Mutational analysis of a minibinder designed against a DapH/DapD/GlmU-related protein

The target was a bacterial DapH/DapD/GlmU-related protein.

Target sequence: MRGLRYYTIGDYGRRALWAVVQPFFRYSPRWIWGWRNLLLRSFGAQVAAGVRIYPTARLHQPWNLQIGARTTIAWQTTLYALGPIVIGQDCVISQGSHLCAGSHDFRDPEFPLLKLPIQIGDGVWIASEAFIGPGVTLGDRAVVGARSVVVRSVAPGTVVAGNPARPVGDR

Starting binder sequence: MDKKLLKAVLKRMKALAKMLAAGNDGDENAKKMLEMMKEGLEVLKAMYAEAGSDDEEENEEFQKLFDEIESYL

The predicted pose of the binder on its target:
């Protein structure tokens, strides 16, 4: 509540309005996929046809989201879009996973916010409870194993797992 | 101040309210949602009032949207 007075004028309006309507997204019936997509588009998200976003997905700053056709964003995920999060078509972002497109440069005494994009290609599968860090690109058909922490970009068709995630195979 | 966005949001809320009112009288989740919408609508009304408008046609348009949503709640 008190933080709303410290945002820029443009950010203030959209962030305040999103904060008011987020509960309607969160507690909406699961099967009304289209309604959630239309709500996000109202806030400037680019949501393609056939996208299924579960109501308990936590979406920050939807105007920074681009989600390709037929992609599923499963329950209890977090899309922390301080920087852009771009996800291709036919992806599955499995439950509990966290895409974090924001960081701070702790080496700079000013502690500046870094808005580093996440790029996810087509046909990518991110398994349960994974973390995708800021500035990461996942190439087409990459696979991220459950509970993996990905802080480096992943080549197309590569399977990664672990914390920090490392290649463990090909798809 | 972004009244275009507020209007789009109100239209989405109207669609949701209509959907929830149409078929789920015994559904506990639908009842919770309608109660939350009453509270959320009051906040949105306050945001519109805070922004202010001397445009009589605009005020009537928004009032109509608020009334339509309330008719389902």
């Amino acid at each position: 509540m008190r933080g709303l007075r410290y945002y820029t004028i443009g950010d203030y309006g959209r962030r305040a309005l999103w904060a008011v309507v987020q509960p309607f997204f969160r507690y909406s019936p699961r099967w009304i996929w289209g309604w959630r997509n239309l709500l996000l588009r109202s806030f400037g998200a680019q949501v393609a046809a056939g996208v299924r976003i579960y109501p308990t997905a936590r979406l920050h700053q939807p105007w920074n989201l681009q989600i390709g056709a037929r992609t599923t964003i499963a329950w209890q995920t977090t899309l922390y879009a301080l920087g852009p999060i771009v996800i291709g078509q036919d992806c599955v972002i499995s439950q509990g996973s966290h895409l974090c497109a924001g960081s701070h440069d702790f080496r700079d005494p000013e502690f500046p916010l870094l808005k580093l994009p996440i790029q996810i290609g087509d046909g990518v599968w991110i398994a349960s409870e994974a973390f995708i860090g800021p500035g990461v690109t996942l190439g087409d058909r990459a696979v991220v194993g459950a509970r993996s922490v990905v802080v480096r970009s992943v080549a197309p068709g590569t399977v990664v797992a672990g914390n920090p995630a490392r290649p463990v195979g090909d798809r | 101040m972004d009244k275009k966005l507020l209007k789009a949001v109100l239209k989405r809320m109207k669609a949701l309210a209509k959907m929830l009112a149409a078929g789920n009288d015994g559904d506990e989740n639908a009842k919770k949602m309608l109660e939350m919408m009453k509270e959320g609508l009051e906040v949105l009304k306050a945001m519109y009032a805070e922004a202010g408008s001397d445009d009589e046609e605009e005020n009537e348009e928004f009032q109509k949207l608020f009334d339509e949503i309330e008719s389902y709640l």

All structures and binding outcomes below were estimated by computation, and none was measured.

(1) Leu16→Met + Met47→Phe scored below the starting design, which remained the parent sequence for the next variant. In the binder's first helix, Leu16 had rested against target Trp35, and methionine also reached the target loop residues Ser28, Pro29 and Ile32. In the second helix, Phe47 kept the contact with target Leu17 and added Val20. The wider contacts did not explain the decline, and neither mutation could be blamed individually.

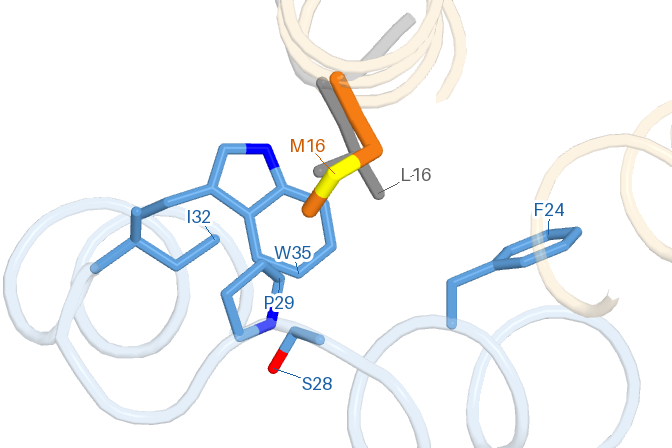
Binder Leu16→Met, with the old side chain in gray, the new one in orange, and target Phe24, Ser28, Pro29, Ile32 and Trp35 in blue. Each close-up shows one of several predicted models, with close polar atoms joined by dashes; the text goes by what most predictions agree on, which may be fewer bonds.

(2) With Ala8→Arg + Arg12→Leu, both in the first helix, computed binding went up. Ala8 had only grazed target Ser42, whereas Arg8 lay against it and hydrogen-bonded to its backbone. Leu12 gave up the hydrogen bond from Arg12 to target Ser42, but kept the contacts with Leu38 and Leu39 and the backbone hydrogen bond to Trp35, against which it now also packed. Leucine plausibly suited this nonpolar patch better than a charged side chain, although the two contributions were not separated. This variant became the parent sequence.

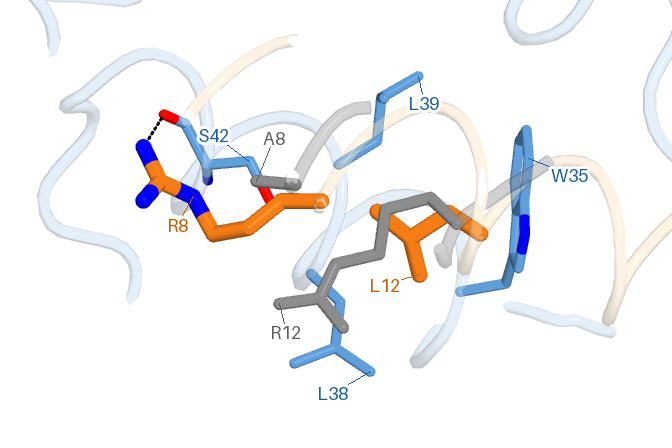
Binder Ala8→Arg + Arg12→Leu with target Trp35, Leu38, Leu39 and Ser42.

(3) Met33→Glu lowered the predicted affinity and was not kept. Glutamate lay against target Phe24 and Tyr27, as the second-helix methionine had, while binder Arg8 lost its packing against target Ser42. Placing a carboxylate against aromatic rings probably carried a desolvation cost that went unrepaid.

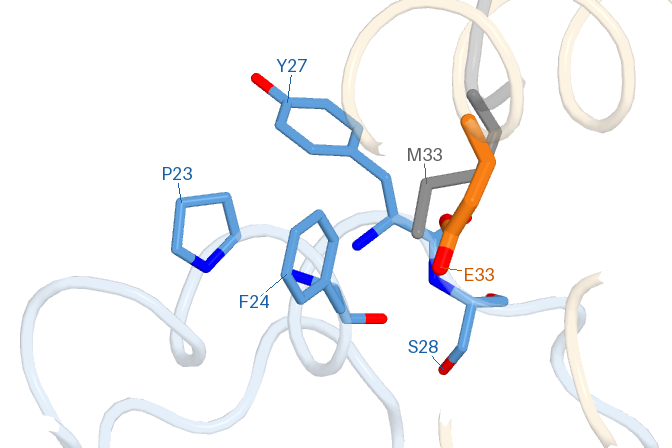
Binder Met33→Glu beside target Pro23, Phe24, Tyr27 and Ser28.

(4) Met33→Phe left computed binding essentially unchanged, and the parent sequence was retained. The ring kept the contacts with target Phe24 and Tyr27 and added Ser28. Elsewhere, binder Leu16 replaced Met19 against target Ile32, and binder Met36 replaced Met37 against target Phe24. The site appeared to tolerate another hydrophobic residue, with gains and losses roughly cancelling.

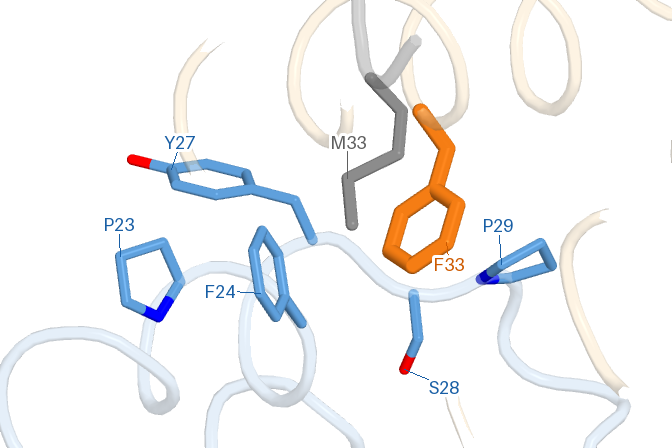
Binder Met33→Phe with target Pro23, Phe24, Tyr27, Ser28 and Pro29.

(5) Leu12→Phe + Met13→Leu was strongly disfavored by the calculation and was dropped. Both first-helix positions kept their target partners: Trp35, Leu38 and Leu39 for Phe12, and Phe24 for Leu13. Only the packing of binder Arg8 against target Ser42 was lost, which hardly explained so large a decline. The bulkier ring or the less flexible leucine may have fitted poorly.

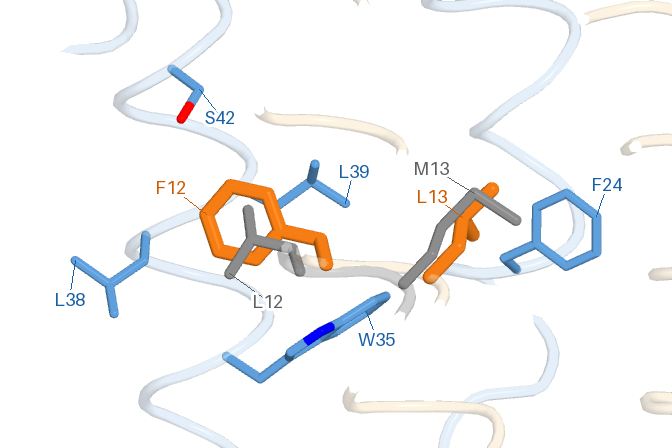
Binder Leu12→Phe + Met13→Leu with target Phe24, Trp35, Leu38, Leu39 and Ser42.

(6) For Leu16→Gln, predicted affinity fell sharply, and the parent sequence stood. Glutamine contacted target Trp35 just as leucine had, so the partner was the same but the chemistry differed. A polar amide of similar bulk was probably costly to shield from water beside the indole ring, where it gained no hydrogen bond to the target.

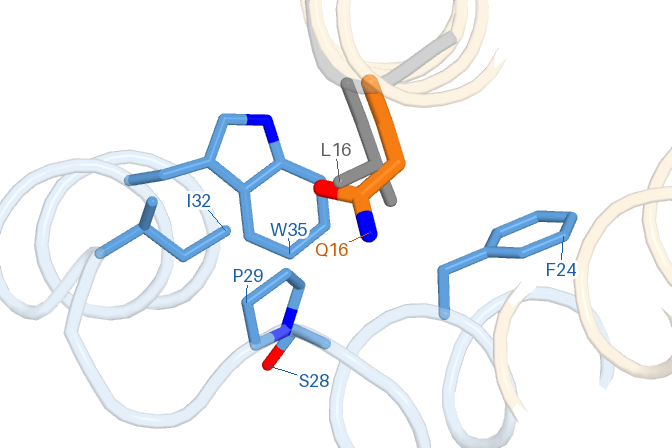
Binder Leu16→Gln near target Phe24, Ser28, Pro29, Ile32 and Trp35.

(7) Leu12→Ile + Met33→Tyr scored far below the parent sequence and was discarded. The binder could not be placed reliably on the target, so no new contacts could be assigned. Previously, Leu12 had engaged target Trp35, Leu38 and Leu39, and Met33 had engaged target Phe24 and Tyr27. Altered branching at the first site or a large phenol at the second may have disturbed the fit.

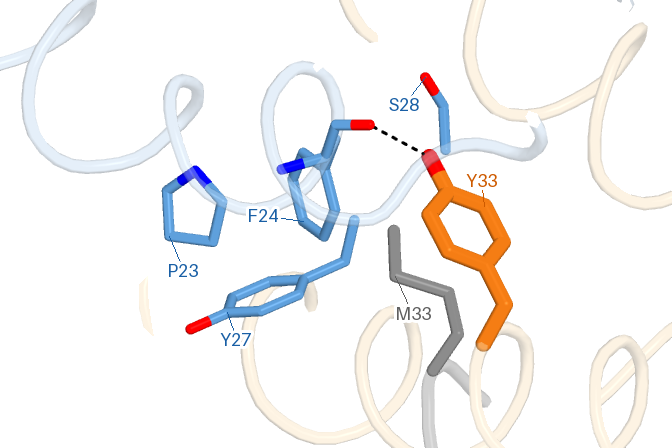
Binder Met33→Tyr with target Pro23, Phe24, Tyr27 and Ser28.

(8) Leu5→Gln sent computed binding steeply down and was not carried forward. Near the start of the first helix, Leu5 had contacted target Leu17, Ser42 and Phe43. Glutamine stayed against Leu17 and Phe43 and formed a hydrogen bond to the Ser42 backbone. That bond apparently did not compensate for putting a polar group against two hydrophobic side chains.

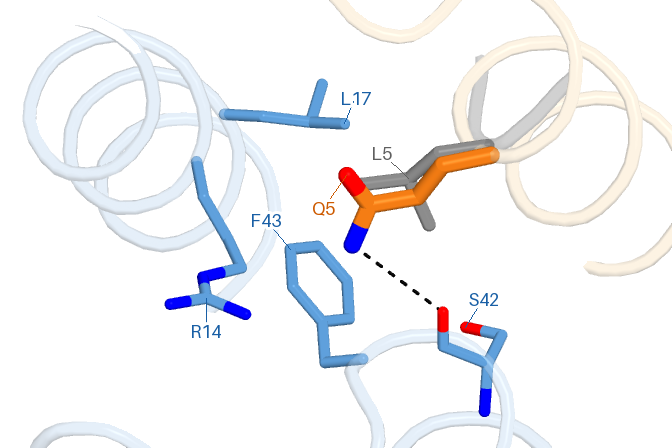
Binder Leu5→Gln among target Arg14, Leu17, Ser42 and Phe43.

(9) Leu6→Met + Leu12→Trp was heavily disfavored by the calculation, leaving the parent sequence in place. No dependable model of the complex emerged. In the parent's first helix, Leu6 had only brushed target Leu17, whereas Leu12 had sat against target Trp35, Leu38 and Leu39. Crowding by the much larger tryptophan was therefore a plausible cause, but an effect of Met6 could not be excluded.

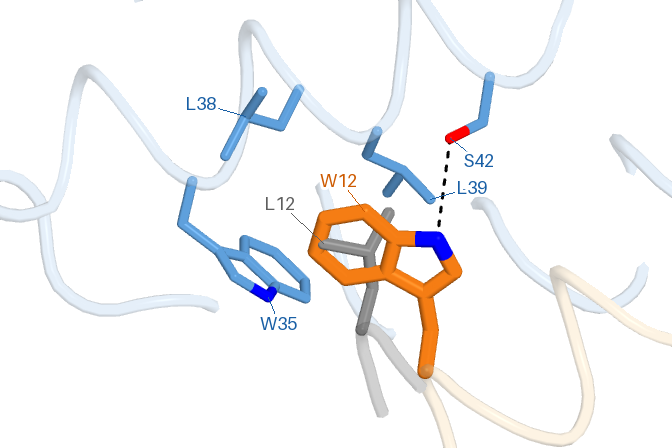
Binder Leu12→Trp with target Trp35, Leu38, Leu39 and Ser42.

(10) With Leu16→Ala, predicted affinity rose substantially. Alanine still touched target Trp35, and new contacts appeared elsewhere: binder Leu20 with target Trp31, binder Lys32 with target Tyr27, and binder Met33 with target Ser28. Trimming the side chain to a methyl group probably let both helices settle closer to this region of the target. That reading was also consistent with the declines in the variants carrying the longer methionine or glutamine here. The variant became the parent sequence, retaining Arg8 and Leu12.

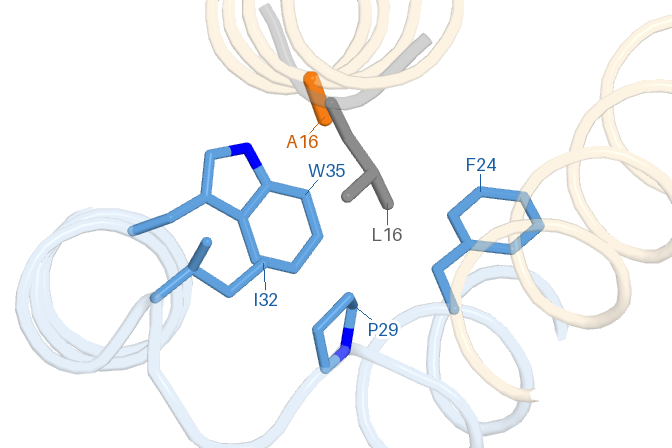
Binder Leu16→Ala beside target Phe24, Pro29, Ile32 and Trp35.

(11) Met33→Phe + Met36→Phe, in the second helix, scored far below the new parent sequence and was rejected. Position 33 kept target Phe24, Tyr27, Ser28 and Trp35 but exchanged Ile32 for Pro29. Met36 had spanned target Pro23, Phe24 and Tyr27, whereas Phe36 met only Tyr27. Binder Lys32 lost target Tyr27, although binder Val9 and Met47 gained target Val21 and Val20, respectively. Two rigid rings may have followed this surface less well than flexible methionines. Phe33 alone had been neutral, but in an earlier parent, so the decline could not be assigned firmly to Phe36.

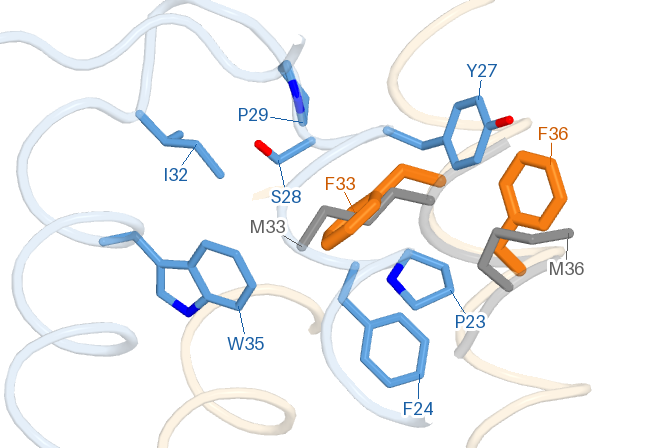
Binder Met33→Phe + Met36→Phe with target Pro23, Phe24, Tyr27, Ser28, Pro29, Ile32 and Trp35.

(12) Leu12→Ile caused a large fall in predicted affinity, and leucine was retained. Isoleucine preserved the backbone hydrogen bond to target Trp35 and the packing against Trp35, Leu38 and Leu39, so the contacts offered no explanation. Its branch lies closer to the backbone than that of leucine, which may have worsened the detailed fit or the stability of the helix.

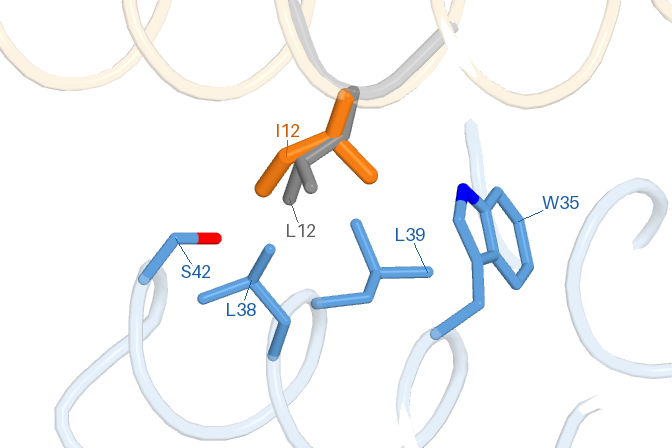
Binder Leu12→Ile beside target Trp35, Leu38, Leu39 and Ser42.

(13) After Leu44→Ser, computed binding went down markedly, and the mutation was not adopted. Leu44, in the second helix, had rested on target Val20, but the variant's position on the target was too uncertain to interpret. A small polar serine presumably removed hydrophobic packing that supported the interface or the binder's own fold.

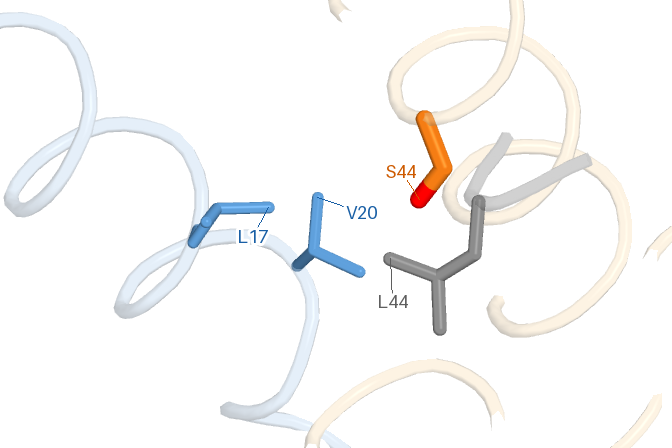
Binder Leu44→Ser with target Leu17 and Val20.

(14) Leu44→Glu also scored far below the parent sequence and was set aside. Again, no reliable complex showed what became of the contact with target Val20. Glutamate is closer to leucine in size than serine is, so the two results together suggested that this position needed nonpolar character and that length alone was insufficient.

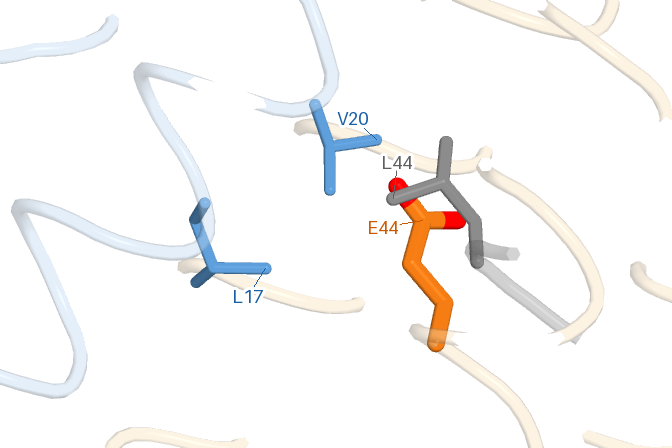
Binder Leu44→Glu with target Leu17 and Val20.

(15) Arg8→Gln + Asn29→Ile was strongly disfavored by the calculation, and the parent sequence was kept. Arg8 had lain against target Ser42, while Asn29, in the second helix, had skimmed target Tyr27, Ser28 and Pro29. The variant gave no trustworthy binding geometry. Either the loss of arginine's reach or the arrival of a branched hydrophobic residue beside the target loop could have been responsible.

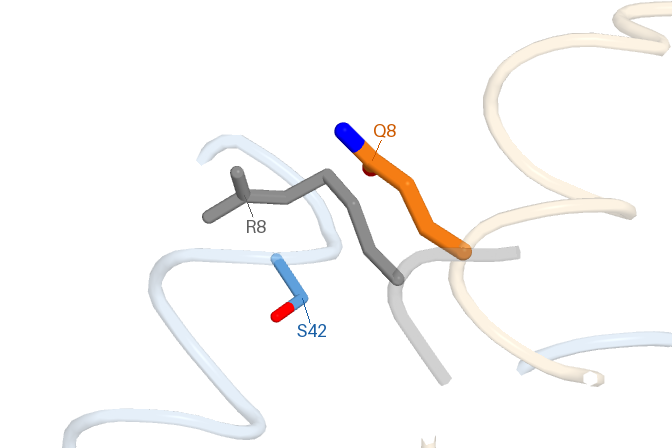
Binder Arg8→Gln with target Ser42.

(16) For Leu12→Phe + Val43→Trp, predicted affinity fell steeply, and neither mutation was kept. Both put aromatic rings at aliphatic sites: Leu12 had faced target Trp35, Leu38 and Leu39, and Val43, in the second helix, had faced target Val20. The new contacts could not be modelled with confidence. Excess bulk was a reasonable inference, although Phe12 was accompanied by a second mutation here, as in variant 5.

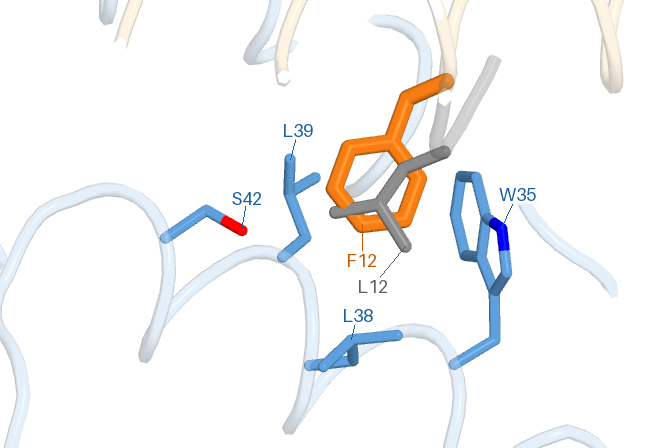
Binder Leu12→Phe with target Trp35, Leu38, Leu39 and Ser42.

(17) Met19→Phe + Asn29→His scored about level with the parent sequence and did not replace it. Met19, in the first helix, had packed against target Trp31 and Ile32, whereas phenylalanine only grazed Trp31. His29 made firmer contact with target Pro29 than asparagine had, while binder Leu20 lost its contact with that proline. These changes along the target loop may have offset one another.

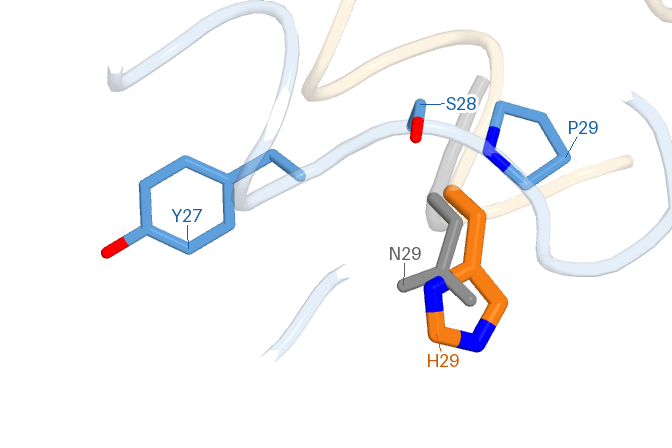
Binder Asn29→His near target Tyr27, Ser28 and Pro29.

The best design overall was variant 10, which carried Ala8→Arg + Arg12→Leu + Leu16→Ala. Its computed binding was far above that of the starting design, and its interface was predicted with confidence.

Final binder sequence: MDKKLLKRVLKLMKAAAKMLAAGNDGDENAKKMLEMMKEGLEVLKAMYAEAGSDDEEENEEFQKLFDEIESYL

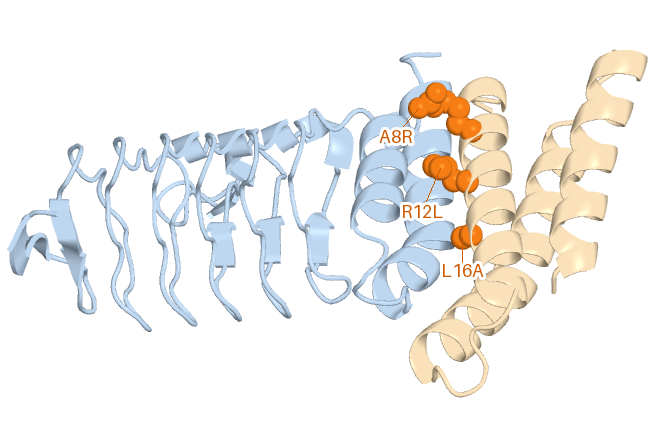
The whole final complex, with the target in pale blue, the binder in pale orange, and side chains that differ from the start as orange spheres.

Overall, the predictions favored two binder helices presenting a largely nonpolar face to the target. On the first helix, they favored leucine at position 5 against target Leu17 and Phe43, leucine at 12 against target Trp35, Leu38 and Leu39, and a small alanine at 16 against target Trp35. Arginine at 8, introduced together with Leu12, met target Ser42. Binder Val9 and Met13 contacted target Phe43 and Phe24, respectively, and binder Met19 and Leu20 covered the target loop at Pro29, Trp31 and Ile32.

On the second helix, the predictions favored keeping flexible hydrophobic methionines at 33 and 36 over target Phe24 and Tyr27, flanked by binder Lys32 and Met37, although phenylalanine alone was tolerated at 33 in an earlier parent. Aliphatic Val43 and Leu44 covered target Val20, and binder Met47 reached target Ala16 and Leu17.

The calculation disfavored the polar or charged replacements tried at binder positions 5, 16, 33 and 44, and even the conservative isoleucine at 12. Variants with aromatic residues at 12, 36, 43 or 47 also scored lower, though each carried a second mutation. An added contact or hydrogen bond did not ensure better predicted binding, which appeared to depend more on nonpolar side chains of suitable size and shape.